# Fitting a minibinder to a nucleoid-associated protein

The target is the nucleoid-associated protein COA43_06135 from Pseudomonadota, and the binder is a 70-residue miniprotein.

Target sequence: MKDIMGLMKQAKTMQEKMEHAKAQVADLVAEGNSGGGLVRLTISGEGHMQSLKIDPVLVDKDEIEILEDLVIAAFHDAKVKMDQKQQETMKSAMGDLQLPPGLDMPF

Starting binder: GSQRYRSSLANPRRGRGALIFELRPKSGYSRYLAFPMRREGKEMVHASLARVFETLSEAERFARRYLEAN

Predicted starting complex, target first:
């Protein structure tokens, strides 16, 4: 009986921590780079791209596929960094947490 | 998305418990977080790695194994 009541009290505390962590994650920003920095972009903790900068040296109508590949690579770089930031934020709120692979918060 | 406390499980003899939350993403189906707890004096505290599962049954099975583990 005491253990269940103690768990219910901790559940409320944990719910509040998770809501706070969710808000912190939404405010995170990660920068991804490719091509040695010729493509730079940022994404938010909610997964929205916020900026994209392409060095003019990459603007070539005959090499569009290269530019497309570099943008995709920059996004993947940003996502890896964002996943790390999200894990750190969630660890602060709930201790060690094993999430499925992916960018998105599970809630 | 959102999260909701779903249930808790306890083994008072071993001083162990687990919290289960339902995690509701903006799109897709719910996931279930199992959060192992241990008694430290008068309080229940986080004991070990929390884990996310695709189904409630999986989360409950993980929690029960934790409750009975040595």
């Amino acid at each position: 009986m005491k253990d269940i009541m103690g768990l219910m009290k901790q559940a409320k505390t944990m719910q509040e921590k998770m809501e706070h962590a969710k808000a912190q994650v939404a405010d995170l920003v990660a920068e991804g780079n490719s091509g040695g920095g010729l493509v730079r972009l940022t994404i938010s903790g909610e997964g929205h791209m916020q900026s994209l900068k392409i060095d003019p040296v990459l603007v070539d109508k005959d090499e569009i596929e290269i530019l497309e590949d570099l943008v995709i690579a920059a996004f993947h770089d940003a996502k890896v960094k964002m996943d790390q930031k999200q894990q750190e934020t969630m660890k602060s709120a709930m201790g060690d947490l094993q999430l499925p692979p992916g960018l998105d918060m599970p809630f | 998305g959102s999260q909701r406390y779903r249930s808790s499980l306890a083994n008072p003899r071993r001083g162990r418990g687990a919290l289960i939350f339902e995690l509701r993403p903006k799109s897709g189906y719910s996931r279930y977080l199992a959060f192992p707890m241990r008694r430290e004096g008068k309080e229940m505290v986080h004991a070990s790695l929390a884990r996310v599962f695709e189904t409630l049954s999986e989360a409950e099975r993980f929690a029960r194994r934790y409750l009975e583990a040595n």

All structures and binding changes here come from a computer model's assessment of each variant's interface, and none is measured.

The starting binder lays its beta strands along a target helix running from Asp3 to Lys22. Binder Leu19, Phe21, Phe35 and Met37 cover a largely hydrophobic stripe that includes target Leu7, Ala11, Met14 and Met18. The target's tail, a loop from Asp96 to Phe107, rests against binder Leu23, Leu49 and Val52 and forms backbone hydrogen bonds with binder Ala50.

Each mutant is built on, and compared with, the best design so far: the baseline.

## 1. His46 to Phe

Swapping binder His46 to Phe is predicted to be harmful. The histidine, on the fourth strand, only grazes target Asp96, and the mutant cannot be placed reliably on the target. Losing a polar ring near that acid may matter, but the contacts are too slight to tell.

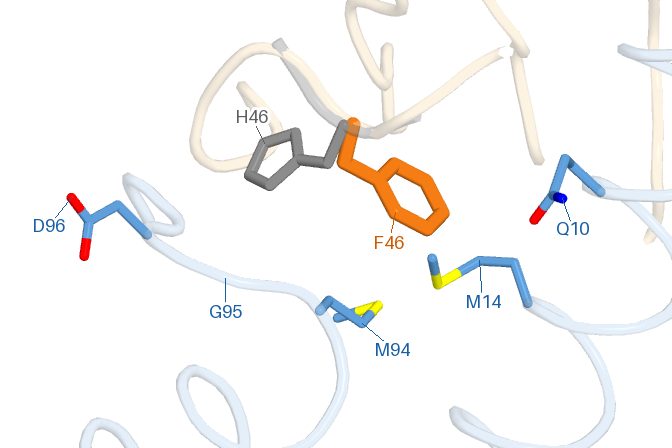
His46 to Phe, overlaid on the baseline pose, with the old side chain gray, the new one orange, and target residues including Gln10, Met14 and Asp96 blue. Only one of the repeated predictions is pictured each time, with dashes for its possible hydrogen bonds; a bond that most other predictions lack is treated as absent in the text.

## 2. Gly17 to Leu

Gly17 to Leu, on the binder's second strand, is predicted to be very harmful. The glycine lies just within reach of target Leu7, and the mutant has no dependable binding position. There may be no room for a large side chain here.

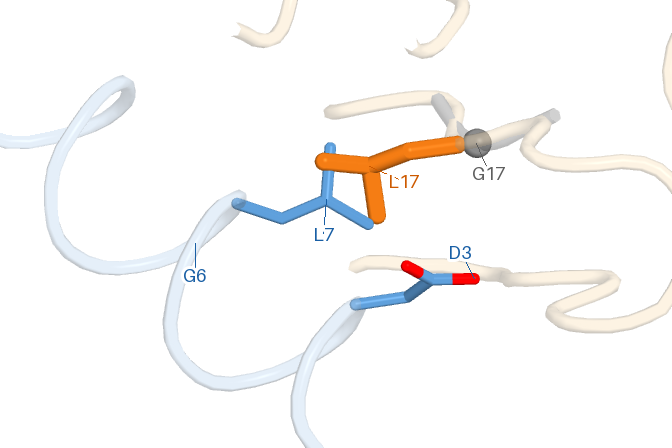
Gly17 to Leu on the baseline pose, with target Asp3, Gly6 and Leu7.

## 3. Swaps at 4, 23, 44 and 49

This mutant combines Arg4 to Glu, Leu23 to Val, Met44 to His and Leu49 to Ile, and the predicted effect is harmful. In the baseline, binder Met44 lies against target Gly6 and Leu7, both binder leucines touch the tail, and binder Arg4 brushes target Gln15. No trustworthy complex emerges, and no one swap can be blamed.

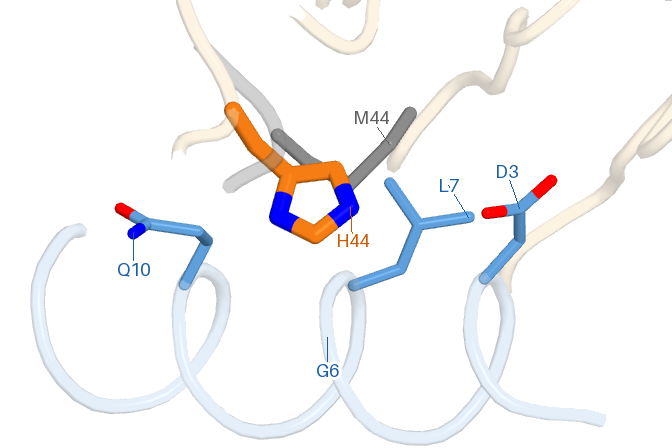
Met44 to His on the baseline pose, with target Asp3, Gly6, Leu7 and Gln10.

## 4. Swaps at 3, 5, 44 and 49

Together, Gln3 to Tyr, Tyr5 to Leu, Met44 to Thr and Leu49 to Tyr are predicted to be very harmful. All four original residues touch the target, with binder Gln3 hydrogen-bonding to target Glu19. As in mutant 3, Met44 is replaced and the binding position becomes uncertain. Its long chain may be needed against the helix, though neither mutant isolates it.

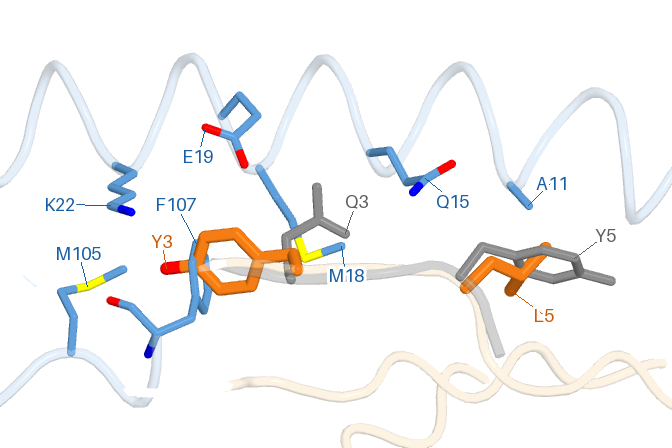
Gln3 to Tyr and Tyr5 to Leu on the baseline pose, with target residues including Ala11, Gln15, Met18 and Glu19.

## 5. Pro25 to Val

The prediction for Pro25 to Val is strongly harmful. This binder loop residue only skims target Pro106 and Phe107, so contacts do not explain why the mutant lacks a reliable pose. Proline restricts the backbone and may hold the loop in shape.

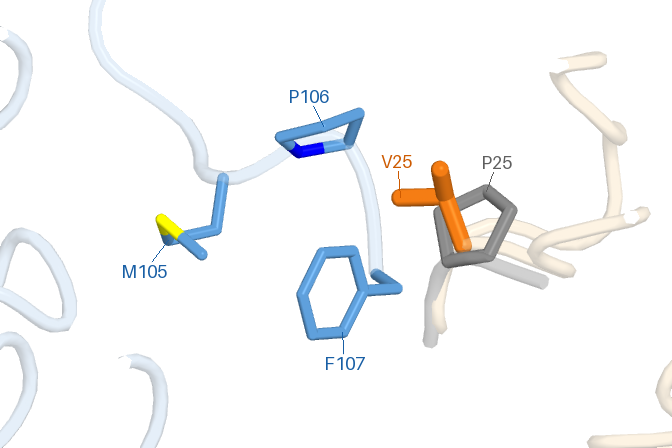
Pro25 to Val on the baseline pose, with target Met105, Pro106 and Phe107.

## 6. Arg51 to Ser

Changing Arg51 to Ser, on the binder's fifth strand, is predicted to do great harm. The arginine makes only glancing contact with target Leu97 and Gln98, yet the mutant finds no convincing placement. The contacts leave this unexplained.

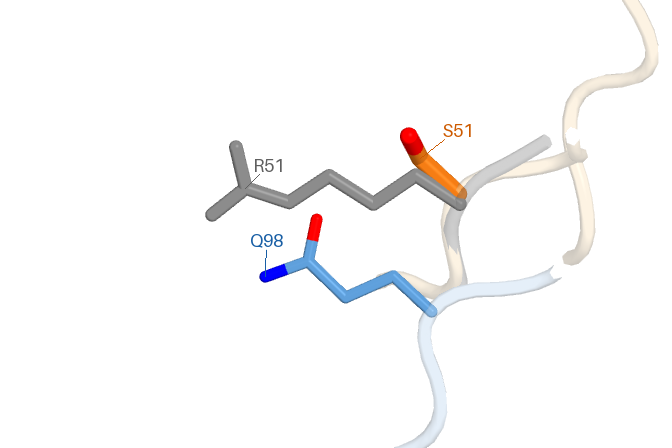
Arg51 to Ser on the baseline pose, with target Gln98.

## 7. Phe21 to Tyr

Phe21 to Tyr is predicted to be very harmful. From the binder's second strand, the phenylalanine nestles among target Ala11, Met14, Gln15 and Met18. Tyrosine adds just a hydroxyl, but burying one without room or a hydrogen-bond partner is costly. That is a plausible cause, although the mutant's structure is too uncertain to confirm it.

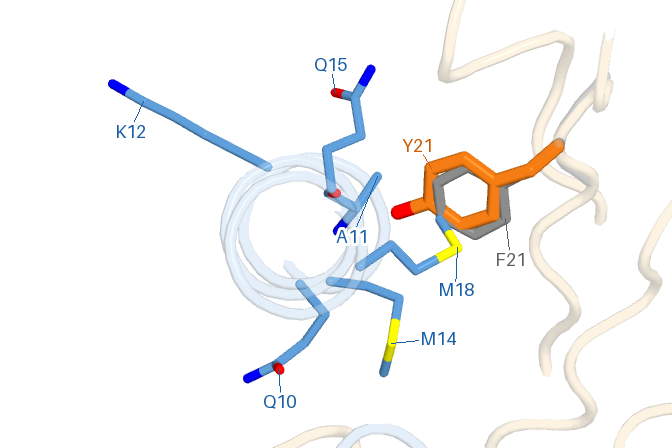
Phe21 to Tyr on the baseline pose, with target residues including Ala11, Met14, Gln15 and Met18.

## 8. Val52 to Ala

Trimming Val52 to Ala is predicted to be harmless. This fifth-strand position lets go of target Pro100, while binder Leu33, Phe35 and His46 pick up target Leu103, Met18 and Met14, respectively, perhaps compensating. The starting design remains the baseline.

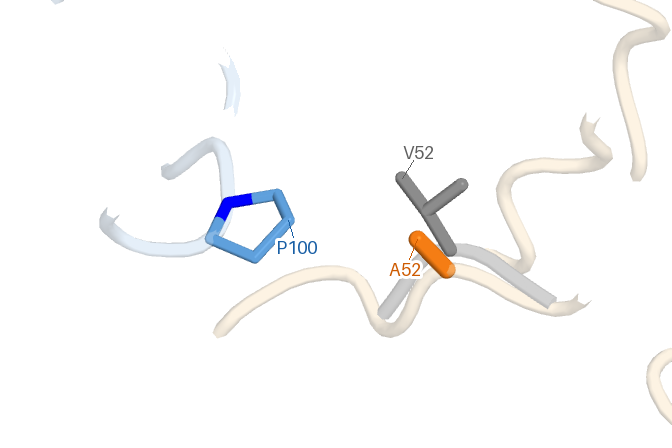
Val52 to Ala beside target Pro100, with the old binder overlaid on the new pose.

## 9. Tyr5 to Leu

Tyr5 to Leu, on the binder's first strand, is predicted to be helpful. Tyrosine rests on target Ala11, whereas leucine reaches both Ala11 and Met8. A slimmer, more flexible side chain may fit this stretch of helix better than a ring. Elsewhere, binder Leu33 meets target Leu99 and Leu103, binder Glu43 forms a salt bridge with target Lys9, and binder Ser8 leaves target Leu7.

This mutant becomes the baseline. The same swap was part of mutant 4, which shows how a group can mask a useful member.

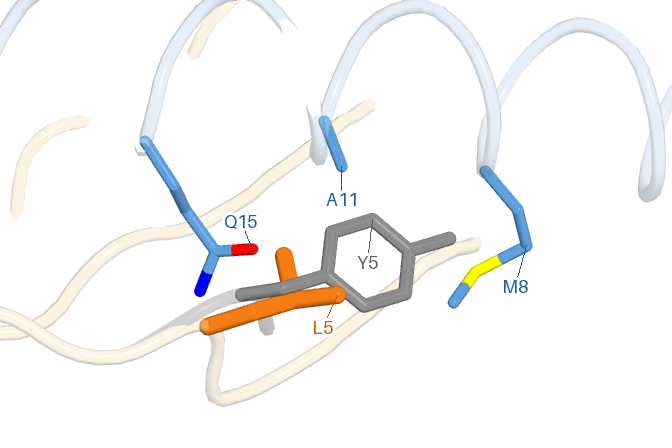
Tyr5 to Leu with target Met8, Ala11 and Gln15.

## 10. Swaps at 2, 17, 25 and 50

Combining Ser2 to Gln, Gly17 to Met, Pro25 to Phe and Ala50 to Tyr is predicted to be very harmful. In the baseline, binder Pro25 touches target Pro106 and binder Ala50 pairs its backbone with target Gln98. The mutant cannot be positioned with confidence. Mutants 2 and 5 make positions 17 and 25 suspects, without clearing the others.

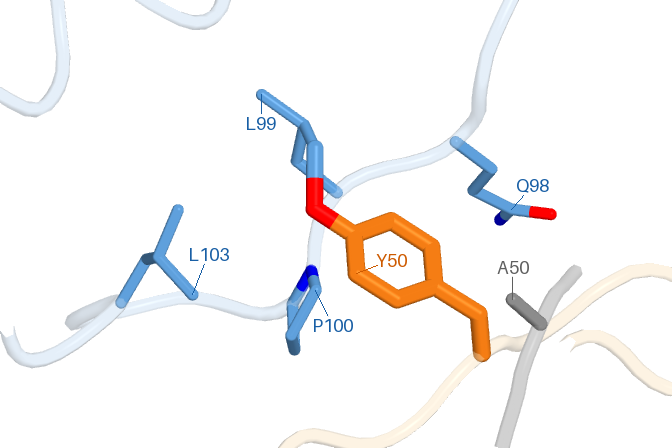
Ala50 to Tyr with target Gln98, Leu99, Pro100 and Leu103.

## 11. Arg24 to Gln

Arg24 to Gln comes out as harmless in the prediction. Either side chain, on the binder's second strand, only brushes target Pro106. The salt bridge from binder Glu43 to target Lys9 disappears, suggesting it contributes little. The swap is not kept.

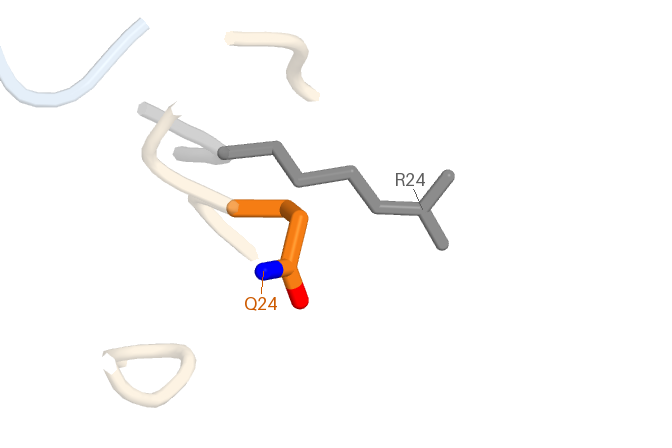
Arg24 to Gln, with no target residue near enough to draw.

## 12. Swaps at 3, 5, 9 and 49

Gln3 to Tyr, Leu5 to Lys, Leu9 to Tyr and Leu49 to Lys are predicted to be harmless as a set. Binder Tyr3 gives up the hydrogen bond to target Glu19 but lies against target Met18, Pro106 and Phe107. Binder Lys5 keeps target Ala11, probably through its flexible hydrocarbon stem, and loses target Met8. Contacts at binder positions 9 and 49 are unchanged. Gains and losses may cancel, and the baseline stands.

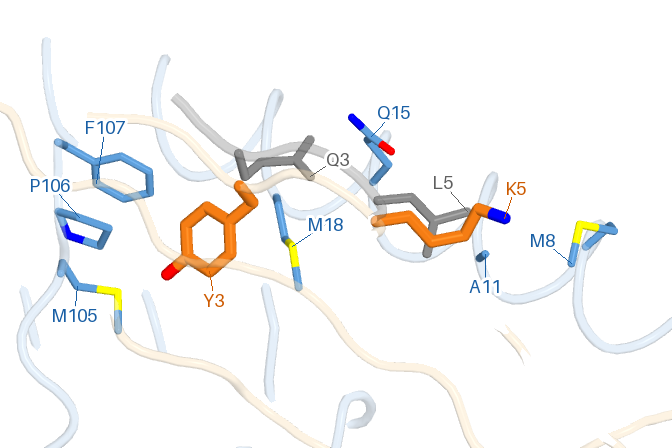
Gln3 to Tyr and Leu5 to Lys, with target residues including Met8, Ala11, Met18 and Phe107.

## 13. Ser8 to Val

Swapping Ser8 to Val is predicted to be helpful. On the binder's first strand, serine hardly reaches target Met8, while valine settles against both Leu7 and Met8. A nonpolar, beta-branched residue probably suits both the greasy helix face and the strand it sits in. A few contacts lapse elsewhere, including binder Leu33 with target Leu99. Val8 joins Leu5 in the baseline.

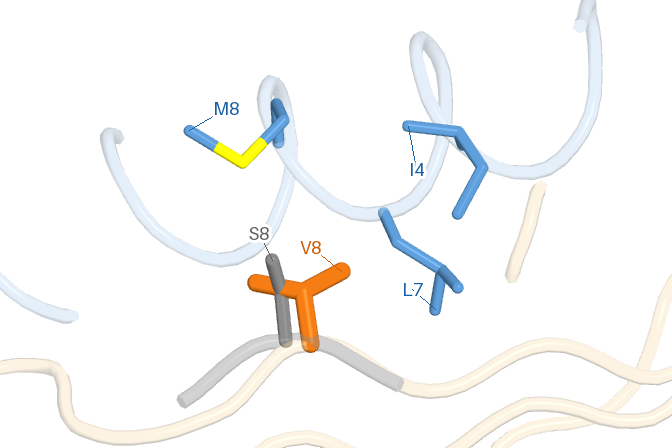
Ser8 to Val with target Ile4, Leu7 and Met8.

## 14. Swaps at 33, 37, 49 and 50

The mutant carrying Leu33 to Tyr, Met37 to Val, Leu49 to Val and Ala50 to Leu is predicted to be very harmful. The binder shifts: its position 33 moves from target Leu103 to Met18, Gln86 and Met90, and its position 50 loses the backbone bond to target Gln98. The shorter binder Val37 keeps target Leu7 but misses Gln10, and binder Val49 has no stable partner. Losing the hold on the tail is a likely cause, though no single swap is isolated.

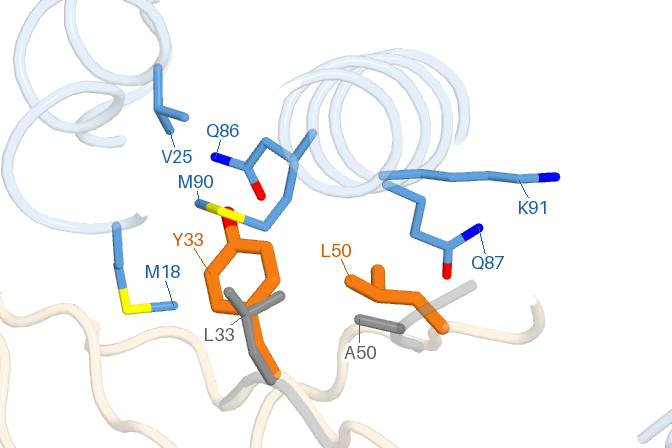
Leu33 to Tyr and Ala50 to Leu, with the old binder overlaid on the new pose and target residues including Met18, Gln86, Gln87 and Met90.

## 15. Leu49 to Phe

The predicted effect of Leu49 to Phe is neutral. Both side chains lean on target Gln98 from a binder loop, and the larger ring finds no additional partner. The baseline keeps leucine.

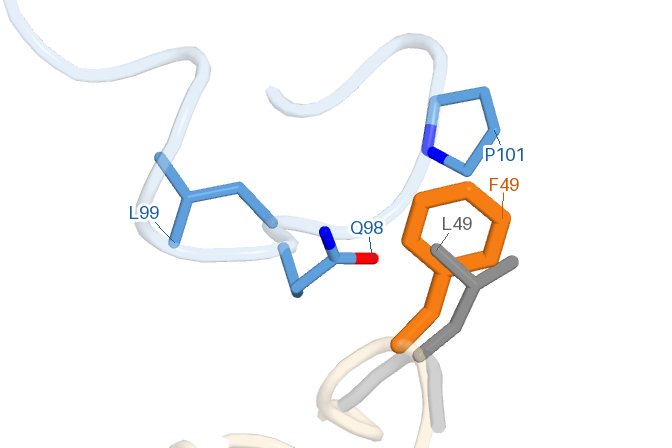
Leu49 to Phe with target Gln98, Leu99 and Pro101.

## 16. Gly15 to Arg

On the binder's second strand, Gly15 to Arg is predicted to be harmless. The glycine grazes target Asp3, but arginine forms no lasting contact despite its opposite charge. It may simply stay in solvent, and it is not carried forward.

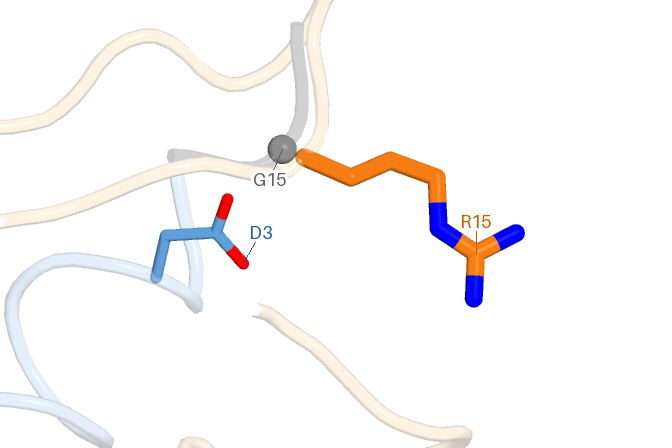
Gly15 to Arg with target Asp3.

## 17. Swaps at 2, 33, 35 and 42

Together, Ser2 to Met, Leu33 to Phe, Phe35 to Trp and Lys42 to Asp are predicted to be helpful. On the binder's third strand, Phe33 keeps target Leu103 and adds Leu99. Binder Trp35 retains target Met14 and Leu99, adds Met18, and hydrogen-bonds to the target backbone at Leu97 and Gln98. Tryptophan offers a broader ring and an NH donor that phenylalanine lacks, so it may tie helix and tail together.

Binder Met2 only skims target Phe107, binder Asp42 has no steady partner, and binder Lys26 gains a salt bridge to target Glu46. The aromatic swaps offer the clearest explanation, but neither is tested alone. All four enter the baseline.

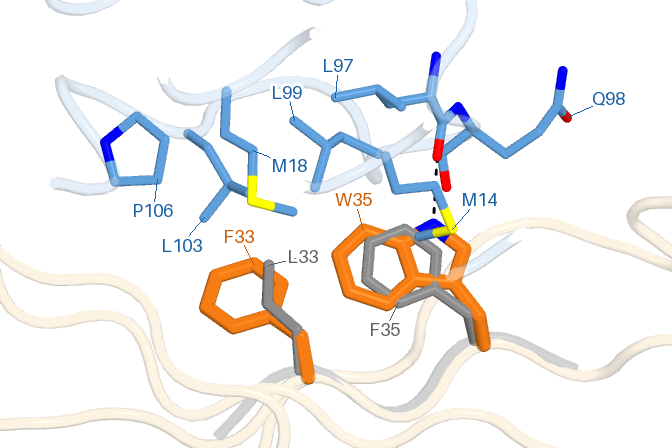
Phe35 to Trp and Leu33 to Phe, with target residues including Met14, Met18, Leu97, Gln98, Leu99 and Leu103.

## 18. Swaps at 25, 35, 46 and 49

Pro25 to Gly, Trp35 to Phe, His46 to Phe and Leu49 to Thr are predicted to be very harmful in combination. Binder position 35 loses target Met18 and its hydrogen bonds to the tail. Binder positions 46 and 49 trade target Gln98 for Leu97 and Pro100, respectively, and binder Gly25 scarcely reaches target Pro106. Polar links to target Glu19 and Glu46 also vanish. Since other mutants at positions 25 and 46 fare poorly, the damage may be shared. The baseline is unchanged.

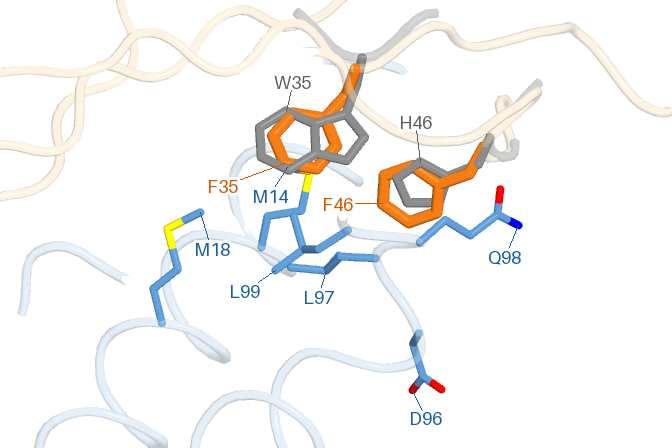
Trp35 to Phe and His46 to Phe, with target residues including Met14, Met18, Leu97 and Gln98.

## What this target wants

The best design is mutant 17, predicted to bind far better than the start. It carries Ser2 to Met, Tyr5 to Leu, Ser8 to Val, Leu33 to Phe, Phe35 to Trp and Lys42 to Asp.

Final binder: GMQRLRSVLANPRRGRGALIFELRPKSGYSRYFAWPMRREGDEMVHASLARVFETLSEAERFARRYLEAN

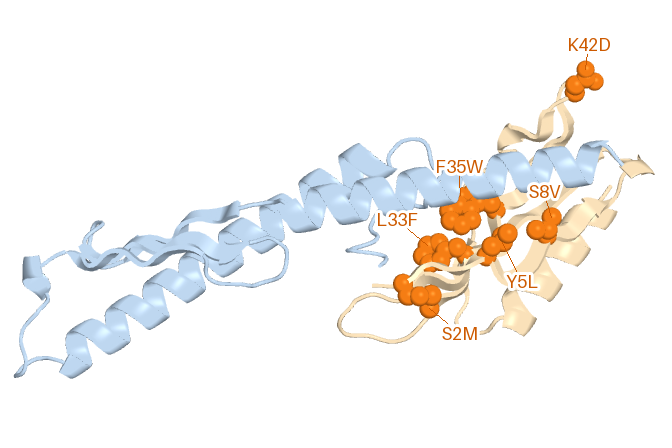
The final complex, with the target pale blue, the binder pale orange, and side chains that differ from the start as orange spheres.

The predictions favor a hydrophobic sheet face matched to the target helix. That means aliphatic binder residues such as Leu5 and Val8 beside target Leu7, Met8 and Ala11, with binder Phe21 at the center and Leu19, Met37 and Met44 alongside.

They also favor holding the target's tail, with aromatic binder Phe33 and Trp35, nonpolar Leu23, and the backbone of Ala50. Polar contacts line the edges, where binder Gln3, Lys26 and Arg39 meet target Glu19, Glu46 and Asp3, respectively. Binder positions 15, 24, 49 and 52 tolerate the single swaps tried.

On the binder, the predictions disfavor a hydroxyl on Phe21, bulk at Gly17, phenylalanine at 46, serine at 51 and replacing Pro25. Several of these sites hardly touch the target in the starting design, so light contact does not make a residue safe to change.